A phenylalanine, flanked by two arginines on one helix, marks the site considered here on 7,8-dihydroneopterin aldolase from Betaproteobacteria. The binder was a nanobody, and residues are numbered sequentially along each chain. All structures and outcomes were computed, and none was checked by experiment.

Target: MRTAVRLKGLQLYAYHGLIAEERSLGQRFIFDVSCQLSEVCSHDDDQLQHSVGYDTLAEGISNISASEKFNTLEALAEAIARLLLFRHAAIESIDVSVTKHSPPMPFISEAASVEVSLGRAEMSRAS

Starting nanobody: EVQLVESGGGVVQPGGSLRLSCVASRIIYFYAGTAWYRQTPGNQRDWLATIYSSGSTDYADSVKGRFTVSRDNAKNTVYLQMNSLRPEDTALYYCRDEVLKYWGQGTLVTVSS

The predicted pose of the binder on its target:
């Protein structure tokens, strides 16, 4: 049995970006997370120890977004993916999406978004 | 901003022991995963050990049985206990936050007779 846990549309005000105005004034970011869990035969024990709670996903994202200022959405999304994989042994792979509405650029667009996909086996070590 | 500070390096005779410390300025990401690496001149950094938020540990084959990683959450500190030290263990030792990939400044360990 394959099981996925998703947190969709978490909105946080934060200060990520390369542009000085982004880093001083901040903006709203939207986070979407999809966790593929380790394969199990059933969920009969009805316990979170083989799963992951939606509140713990939101807490992890909120903590990293509040504690750090990232220059790029790619770095932010990777940090979230690594944090959640390190914290939750039940997650086999994760997809993290970070979205800016009305990105500060000389073009008119609804949003700019980055998605990172990371598996437990793919977490790199410096060598 | 996260800062990692290693300490406890020094000079020790072969067969001796040292305990390295890694203190982080921020607690939130330190406990998710912390690793120790070492580097000799002209070489890339070699991974040694990782401690995860669960308390689980993982070790490189070259140091299994001699090195032990542990942490003290109250002190926001990760330790590397190094026993049965050999001259080839002489290196700069770094801790790294595995979430943000931040490095410490390094602490020098010299093992010489």
């Amino acid at each position: 049995m394959r099981t996925a846990v998703r947190l969709k549309g978490l909105q946080l005000y934060a200060y990520h970006g390369l542009i000085a105005e982004e880093r001083s004034l901040g903006q709203r970011f939207i986070f979407d997370v999809s966790c593929q869990l380790s394969e199990v035969c059933s969920h009969d024990d009805d316990q979170l120890q083989h799963s992951v709670g939606y509140d713990t996903l939101a807490e992890g994202i909120s903590n990293i977004s509040a504690s750090e200022k990232f220059n790029t959405l790619e770095a932010l999304a990777e940090a979230i993916a690594r944090l959640l994989l390190f914290r939750h042994a039940a997650i086999e792979s994760i997809d993290v999406s970070v979205t800016k509405h009305s990105p500060p650029m000389p073009f008119i667009s609804e949003a700019a978004s980055v998605e990172v996909s990371l598996g437990r086996a793919e977490m790199s070590r410096a060598s | 901003e996260v800062q990692l500070v290693e300490s406890g390096g020094g000079v020790v005779q072969p067969g001796g022991s040292l305990r390295l410390s890694c203190v982080a300025s921020r607690i939130i990401y330190f406990y998710a995963g912390t690793a120790w690496y070492r580097q000799t001149p002209g070489n890339q950094r070699d991974w040694l050990a990782t401690i995860y938020s669960s308390g689980s540990t993982d070790y490189a084959d070259s140091v299994k049985g001699r090195f032990t990683v542990s942490r003290d959450n109250a002190k926001n500190t990760v330790y590397l206990q190094m026993n049965s030290l050999r001259p080839e263990d002489t290196a700069l030792y770094y801790c790294r936050d595995e979430v943000l990939k931040y490095w410490g400044q390094g602490t020098l360990v010299t093992v010489s007779s």

At the outset, CDR1 and CDR3 lay against the target's helices, CDR2 reached its Phe86, and framework residues met its C-terminal tail. Each round edited the best design so far and was compared with it.

## Round 1: L100P

L100P was expected to reduce affinity sharply. Leu100 in CDR3 had packed against target Ile64, Glu68 and Phe70, and with proline no reliable complex emerged. Proline's short reach and constrained backbone may both have suited this loop poorly.

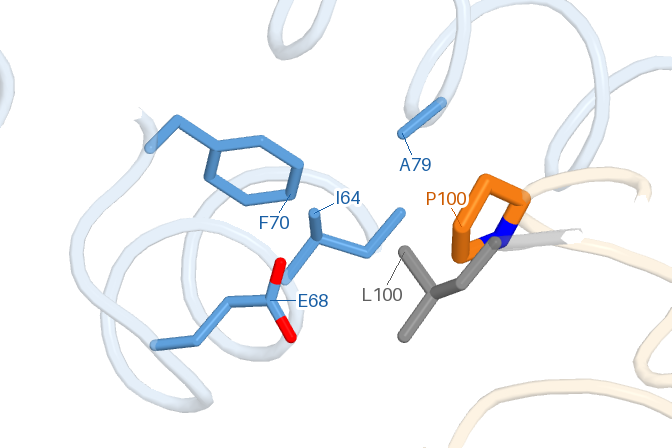
L100P near target Ile64, Glu68 and Phe70, with the old side chain gray, the new one orange and the target blue. In every panel, a dashed line is a polar contact in that particular model; some don't hold up in repeat predictions, and the text doesn't count them.

## Round 2: R26H, Y29V, S53D

R26H, Y29V and S53D together were predicted to be harmless, though no improvement. In CDR1, His26 lost arginine's hydrogen bond to the target's Ser67 backbone. Val29 gave up tyrosine's packing and its hydrogen bonds to the backbone of target Asn63 and Ile64. In CDR2, Asp53 gained a salt bridge with target Arg87, perhaps offsetting those losses.

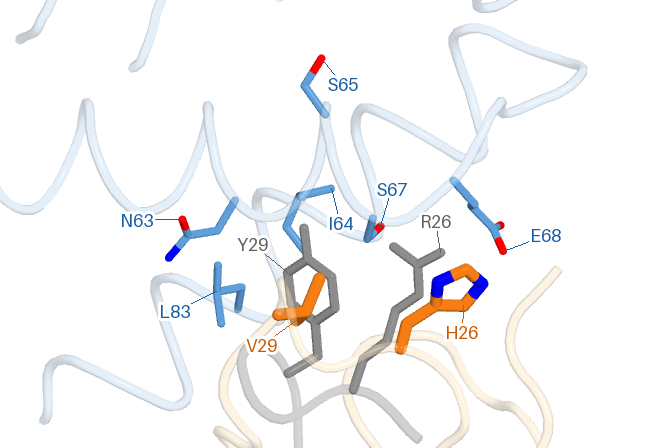
Y29V and R26H near target Asn63, Ile64, Ser67 and Leu83.

## Round 3: T34A

T34A left predicted affinity essentially unchanged and was not kept. Neither side chain at this CDR1 position made steady contact with the target.

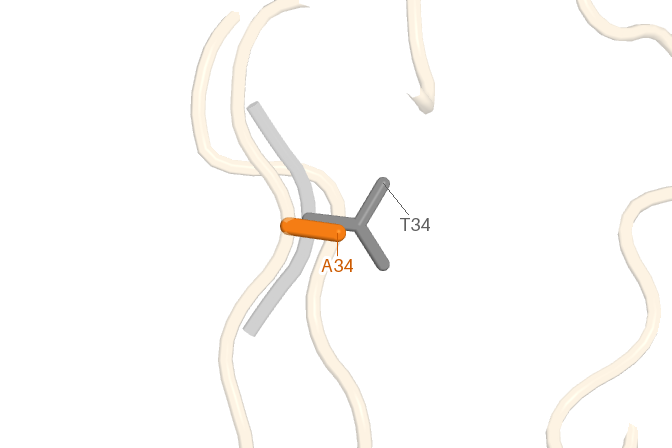
T34A, with no target residue close enough to draw.

## Round 4: Y29I, G33S, E98T

Y29I, G33S and E98T gave a much poorer predicted binder. The model found no convincing pose. Besides removing the Tyr29 ring and enlarging Gly33 beside target Phe86, the edits eliminated the carboxylate of CDR3's Glu98, which had paired with target Arg82. Any of these could have mattered.

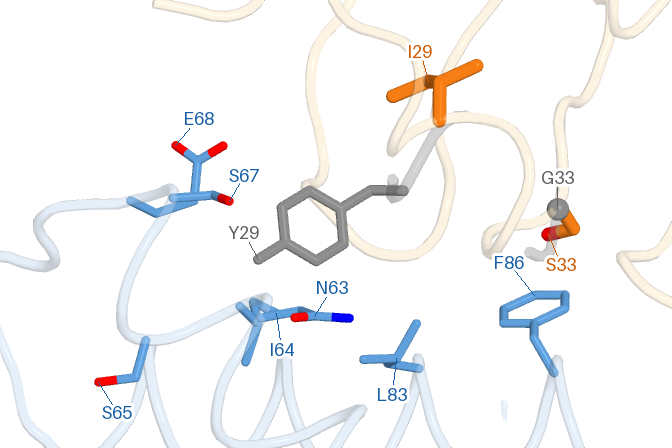
Y29I and G33S laid onto the earlier pose, near target Ile64, Leu83 and Phe86.

## Round 5: Y29M, E98Y, V99Y

Y29M, E98Y and V99Y came out far behind in the prediction. Again the pose was uncertain. The binder lost the Tyr29 ring and Glu98 charge, while a bulky ring replaced Val99, which had rested on target Leu83. Crowding was plausible, but no edit was isolated.

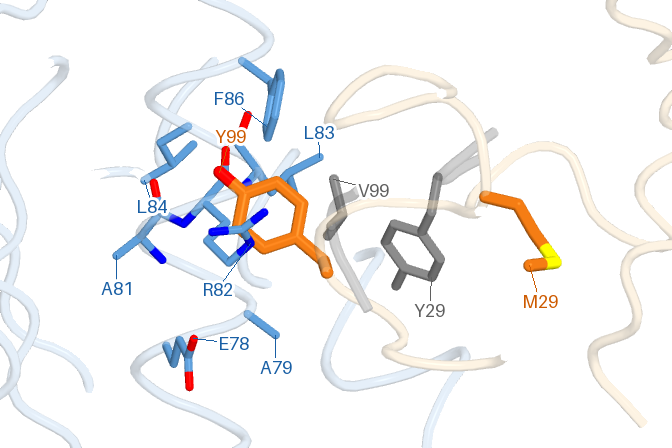
V99Y and Y29M laid onto the earlier pose, with target Ala79, Arg82 and Leu83.

## Round 6: V99L

V99L alone was predicted to be very harmful. Val99 had packed on target Leu83, whereas leucine yielded no dependable pose. Both are hydrophobic, so the position probably depended on valine's compact size or its branching next to the backbone.

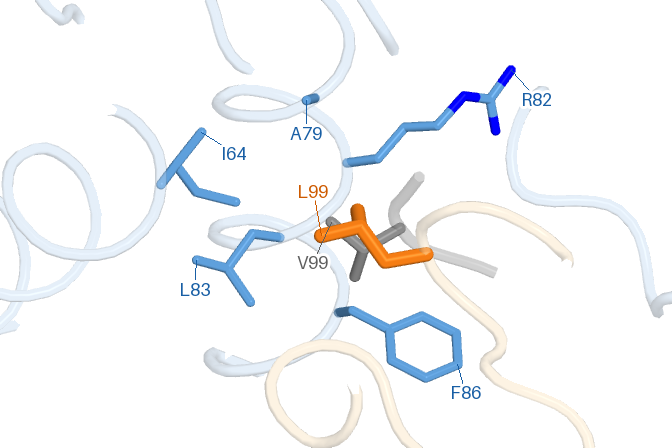
V99L among target Ala79, Arg82, Leu83 and Phe86.

## Round 7: Y29I, G33M

The pair Y29I and G33M was expected to reduce affinity greatly. No trustworthy complex formed. The binder's Tyr29 contacts were removed, and methionine added bulk where Gly33 had only grazed target Phe86. Since valine at 29 had been tolerated in round 2, suspicion fell partly on position 33.

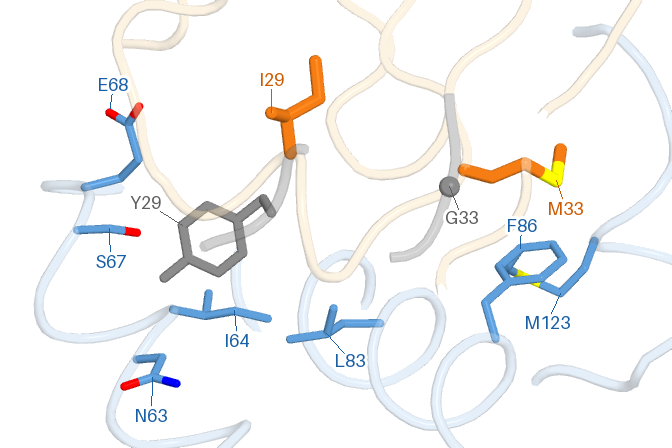
Y29I and G33M near target Ile64, Leu83 and Phe86.

## Round 8: I28T, S53G, K101Q

I28T, S53G and K101Q produced a better predicted binder and were carried forward. In CDR3, Gln101 replaced lysine's salt bridge to target Glu78 with a hydrogen bond and still packed on target Arg82, possibly easing repulsion from that arginine. Thr28 lost isoleucine's faint contacts, and Gly53 still brushed target Phe86. The gain could not be assigned to one edit.

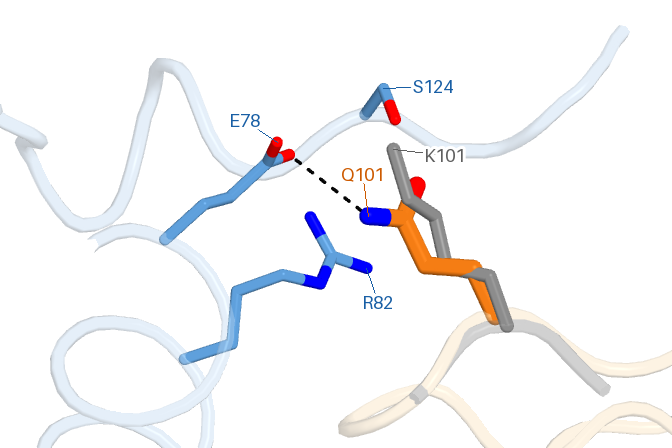
K101Q beside target Glu78 and Arg82.

## Round 9: Y31D

Y31D was expected to enhance affinity and was kept. Tyr31 in CDR1 had no steady partner, but aspartate formed a salt bridge with target Arg87, the likely source of the gain. Elsewhere, the binder's Tyr52 gained packing on target Met123, and its Arg26 lost the hydrogen bond to target Ser67.

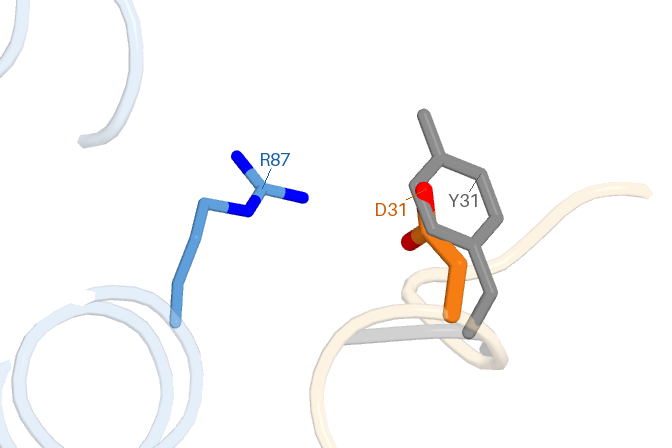
Y31D beside target Arg87.

## Round 10: Y29F, E98D, Y102M

With Y29F, E98D and Y102M, the design fell far behind in the prediction. Phe29 held no steady contact, and CDR3's Met102, like tyrosine, only skimmed target Glu68. Asp98 kept its backbone hydrogen bond to target Arg82 and its packing on Phe86 but lost the salt bridge, suggesting that aspartate was too short.

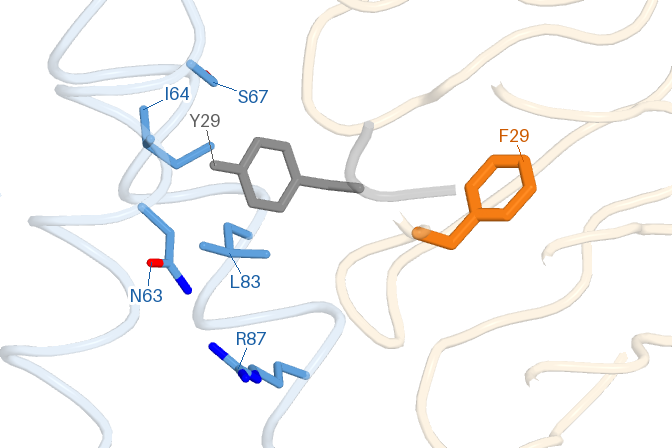
Y29F near target Asn63, Ile64, Ser67 and Leu83.

## Round 11: D31L, L100Q

D31L and L100Q made a far poorer predicted binder. Leu31 could not maintain the salt bridge with target Arg87. Polar Gln100 packed on target Phe70 instead of Ile64 and Glu68. New packing between the binder's Val99 and target Ala79 evidently did not compensate.

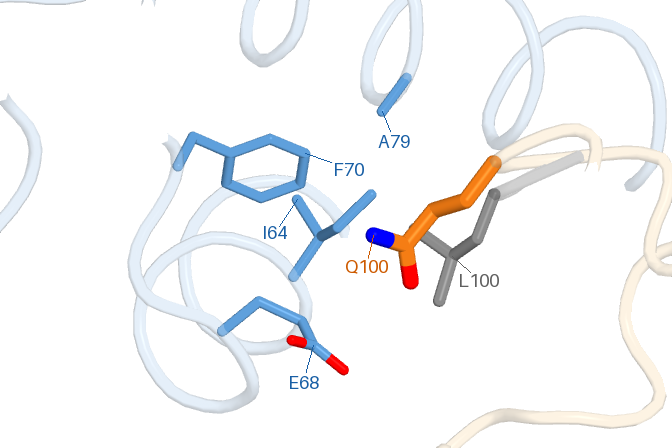
L100Q near target Ile64, Glu68 and Phe70.

## Round 12: A32D, Q101W

A32D with Q101W was predicted to be strongly harmful. The complex could not be modelled with confidence. Aspartate put charge where CDR1's Ala32 had lightly touched target Leu83, Phe86 and Arg87, and bulky tryptophan replaced the glutamine bonded to target Glu78. Either might have disturbed the fit.

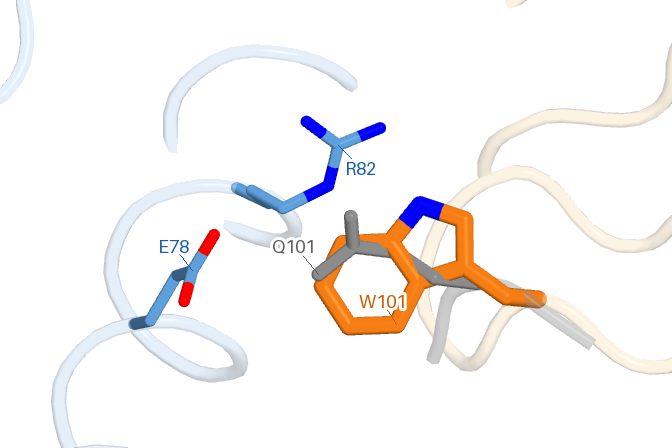
Q101W beside target Glu78 and Arg82.

## Round 13: G53Y, D58E, V99I

G53Y, D58E and V99I were expected to reduce affinity substantially. Tyr53 packed on target Arg87, but the backbone hydrogen bond that Gly53 had by then formed with target Phe86 disappeared, as did the Asp31 salt bridge. CDR2's Glu58 merely grazed the tail. Ile99 extended its packing to target Arg82 and Phe86, so broader contact did not guarantee a better prediction.

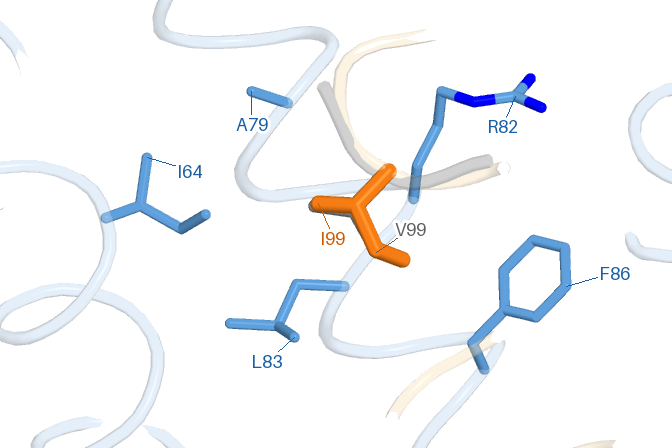
V99I among target Arg82, Leu83 and Phe86.

## Round 14: Y29F, T34A

Y29F with T34A came out ahead in the prediction and became the best design so far. Phe29 gave up tyrosine's hydrogen bonds but packed against target Asn63, Ile64, Ser67 and Leu83. The binder's Tyr102 gained a hydrogen bond to target Glu68, while Leu100 lost its packing there. Ala34 made no steady contact and had been neutral earlier, which pointed tentatively to Phe29 and suggested that its companion edits had hurt round 10.

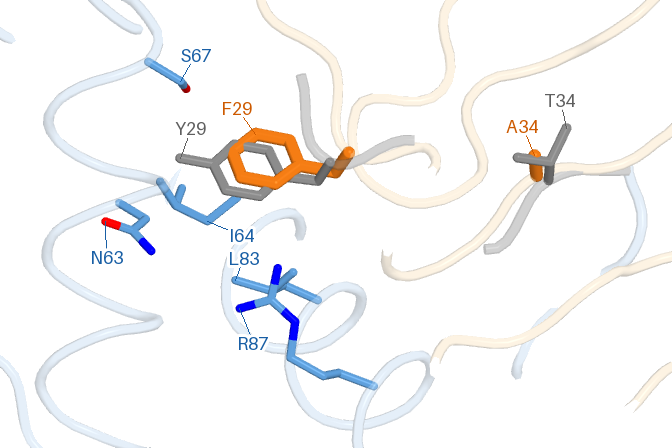
Y29F and T34A, with target Asn63, Ile64, Ser67 and Leu83.

## Round 15: V99S, L100I, Y102H

The CDR3 edits V99S, L100I and Y102H were predicted to do severe harm. No credible pose remained. Serine removed the hydrophobic side chain facing target Leu83, isoleucine reshaped a position by then only loosely engaged, and histidine replaced the tyrosine bonded to target Glu68. Their effects could not be separated.

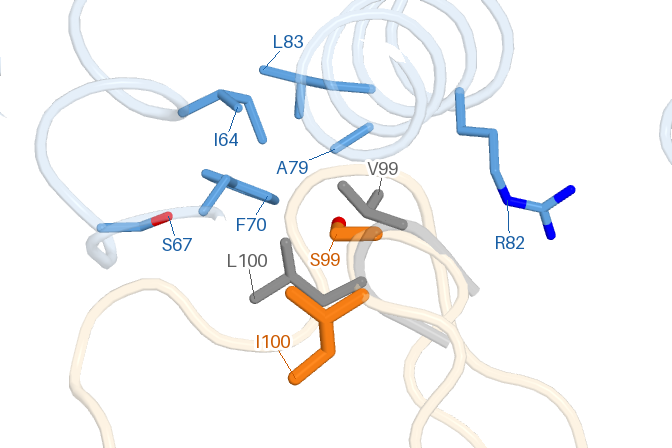
V99S and L100I laid onto the earlier pose, near target Ile64, Phe70 and Leu83.

## Round 16: D31L, G53S

D31L and G53S gave a considerably poorer predicted binder. Leu31 again lost the salt bridge to target Arg87, and the binder's Ala32 stopped packing on that arginine. Ser53 lacked glycine's backbone hydrogen bond to target Phe86, perhaps because a side chain hindered close approach.

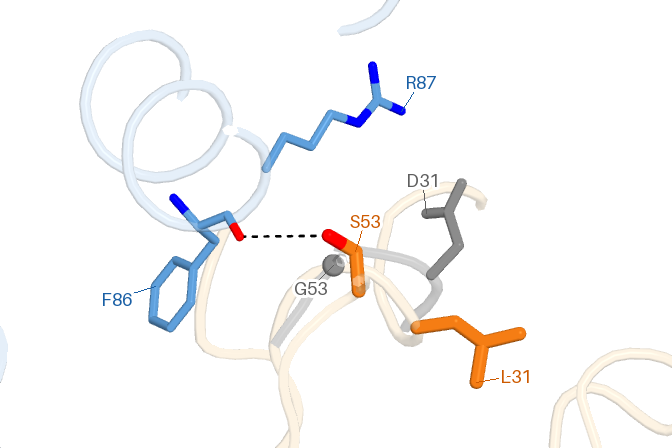
G53S and D31L beside target Phe86 and Arg87.

## The final design and the site

The best design overall came from round 14 and carried I28T, Y29F, Y31D, T34A, S53G and K101Q. It was a far better predicted binder than the start, with a confidently modelled interface.

Final nanobody: EVQLVESGGGVVQPGGSLRLSCVASRITFFDAGAAWYRQTPGNQRDWLATIYGSGSTDYADSVKGRFTVSRDNAKNTVYLQMNSLRPEDTALYYCRDEVLQYWGQGTLVTVSS

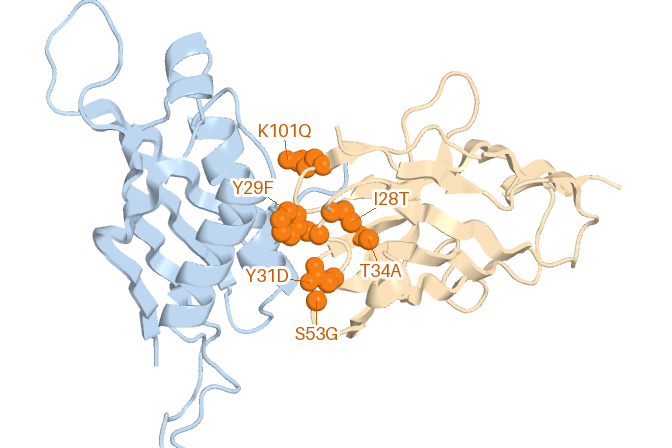
The final complex, with the target pale blue, the binder pale orange and changed side chains as orange spheres.

The predictions favored acidic partners for the target's helical arginines: Asp31 for Arg87 and the longer Glu98 for Arg82. Around target Leu83 they favored an aromatic ring at binder position 29 and compact valine at 99. Target Phe86 was met by Tyr52 packing and the Gly53 backbone, while Gln101 and Tyr102 offered hydrogen bonds to target Glu78 and Glu68. At the tail, the binder's Asp58 and Trp47 met Arg125, and its Tyr37 and Trp103 met Ala126, although those three aromatics were never varied.

The clearest changes to avoid were proline at 100 and leucine at 99. Less certainly, because they came in combinations, the predictions also disfavored removing the acid at 31, replacing Glu98, or adding bulk at 32, 33 and 101.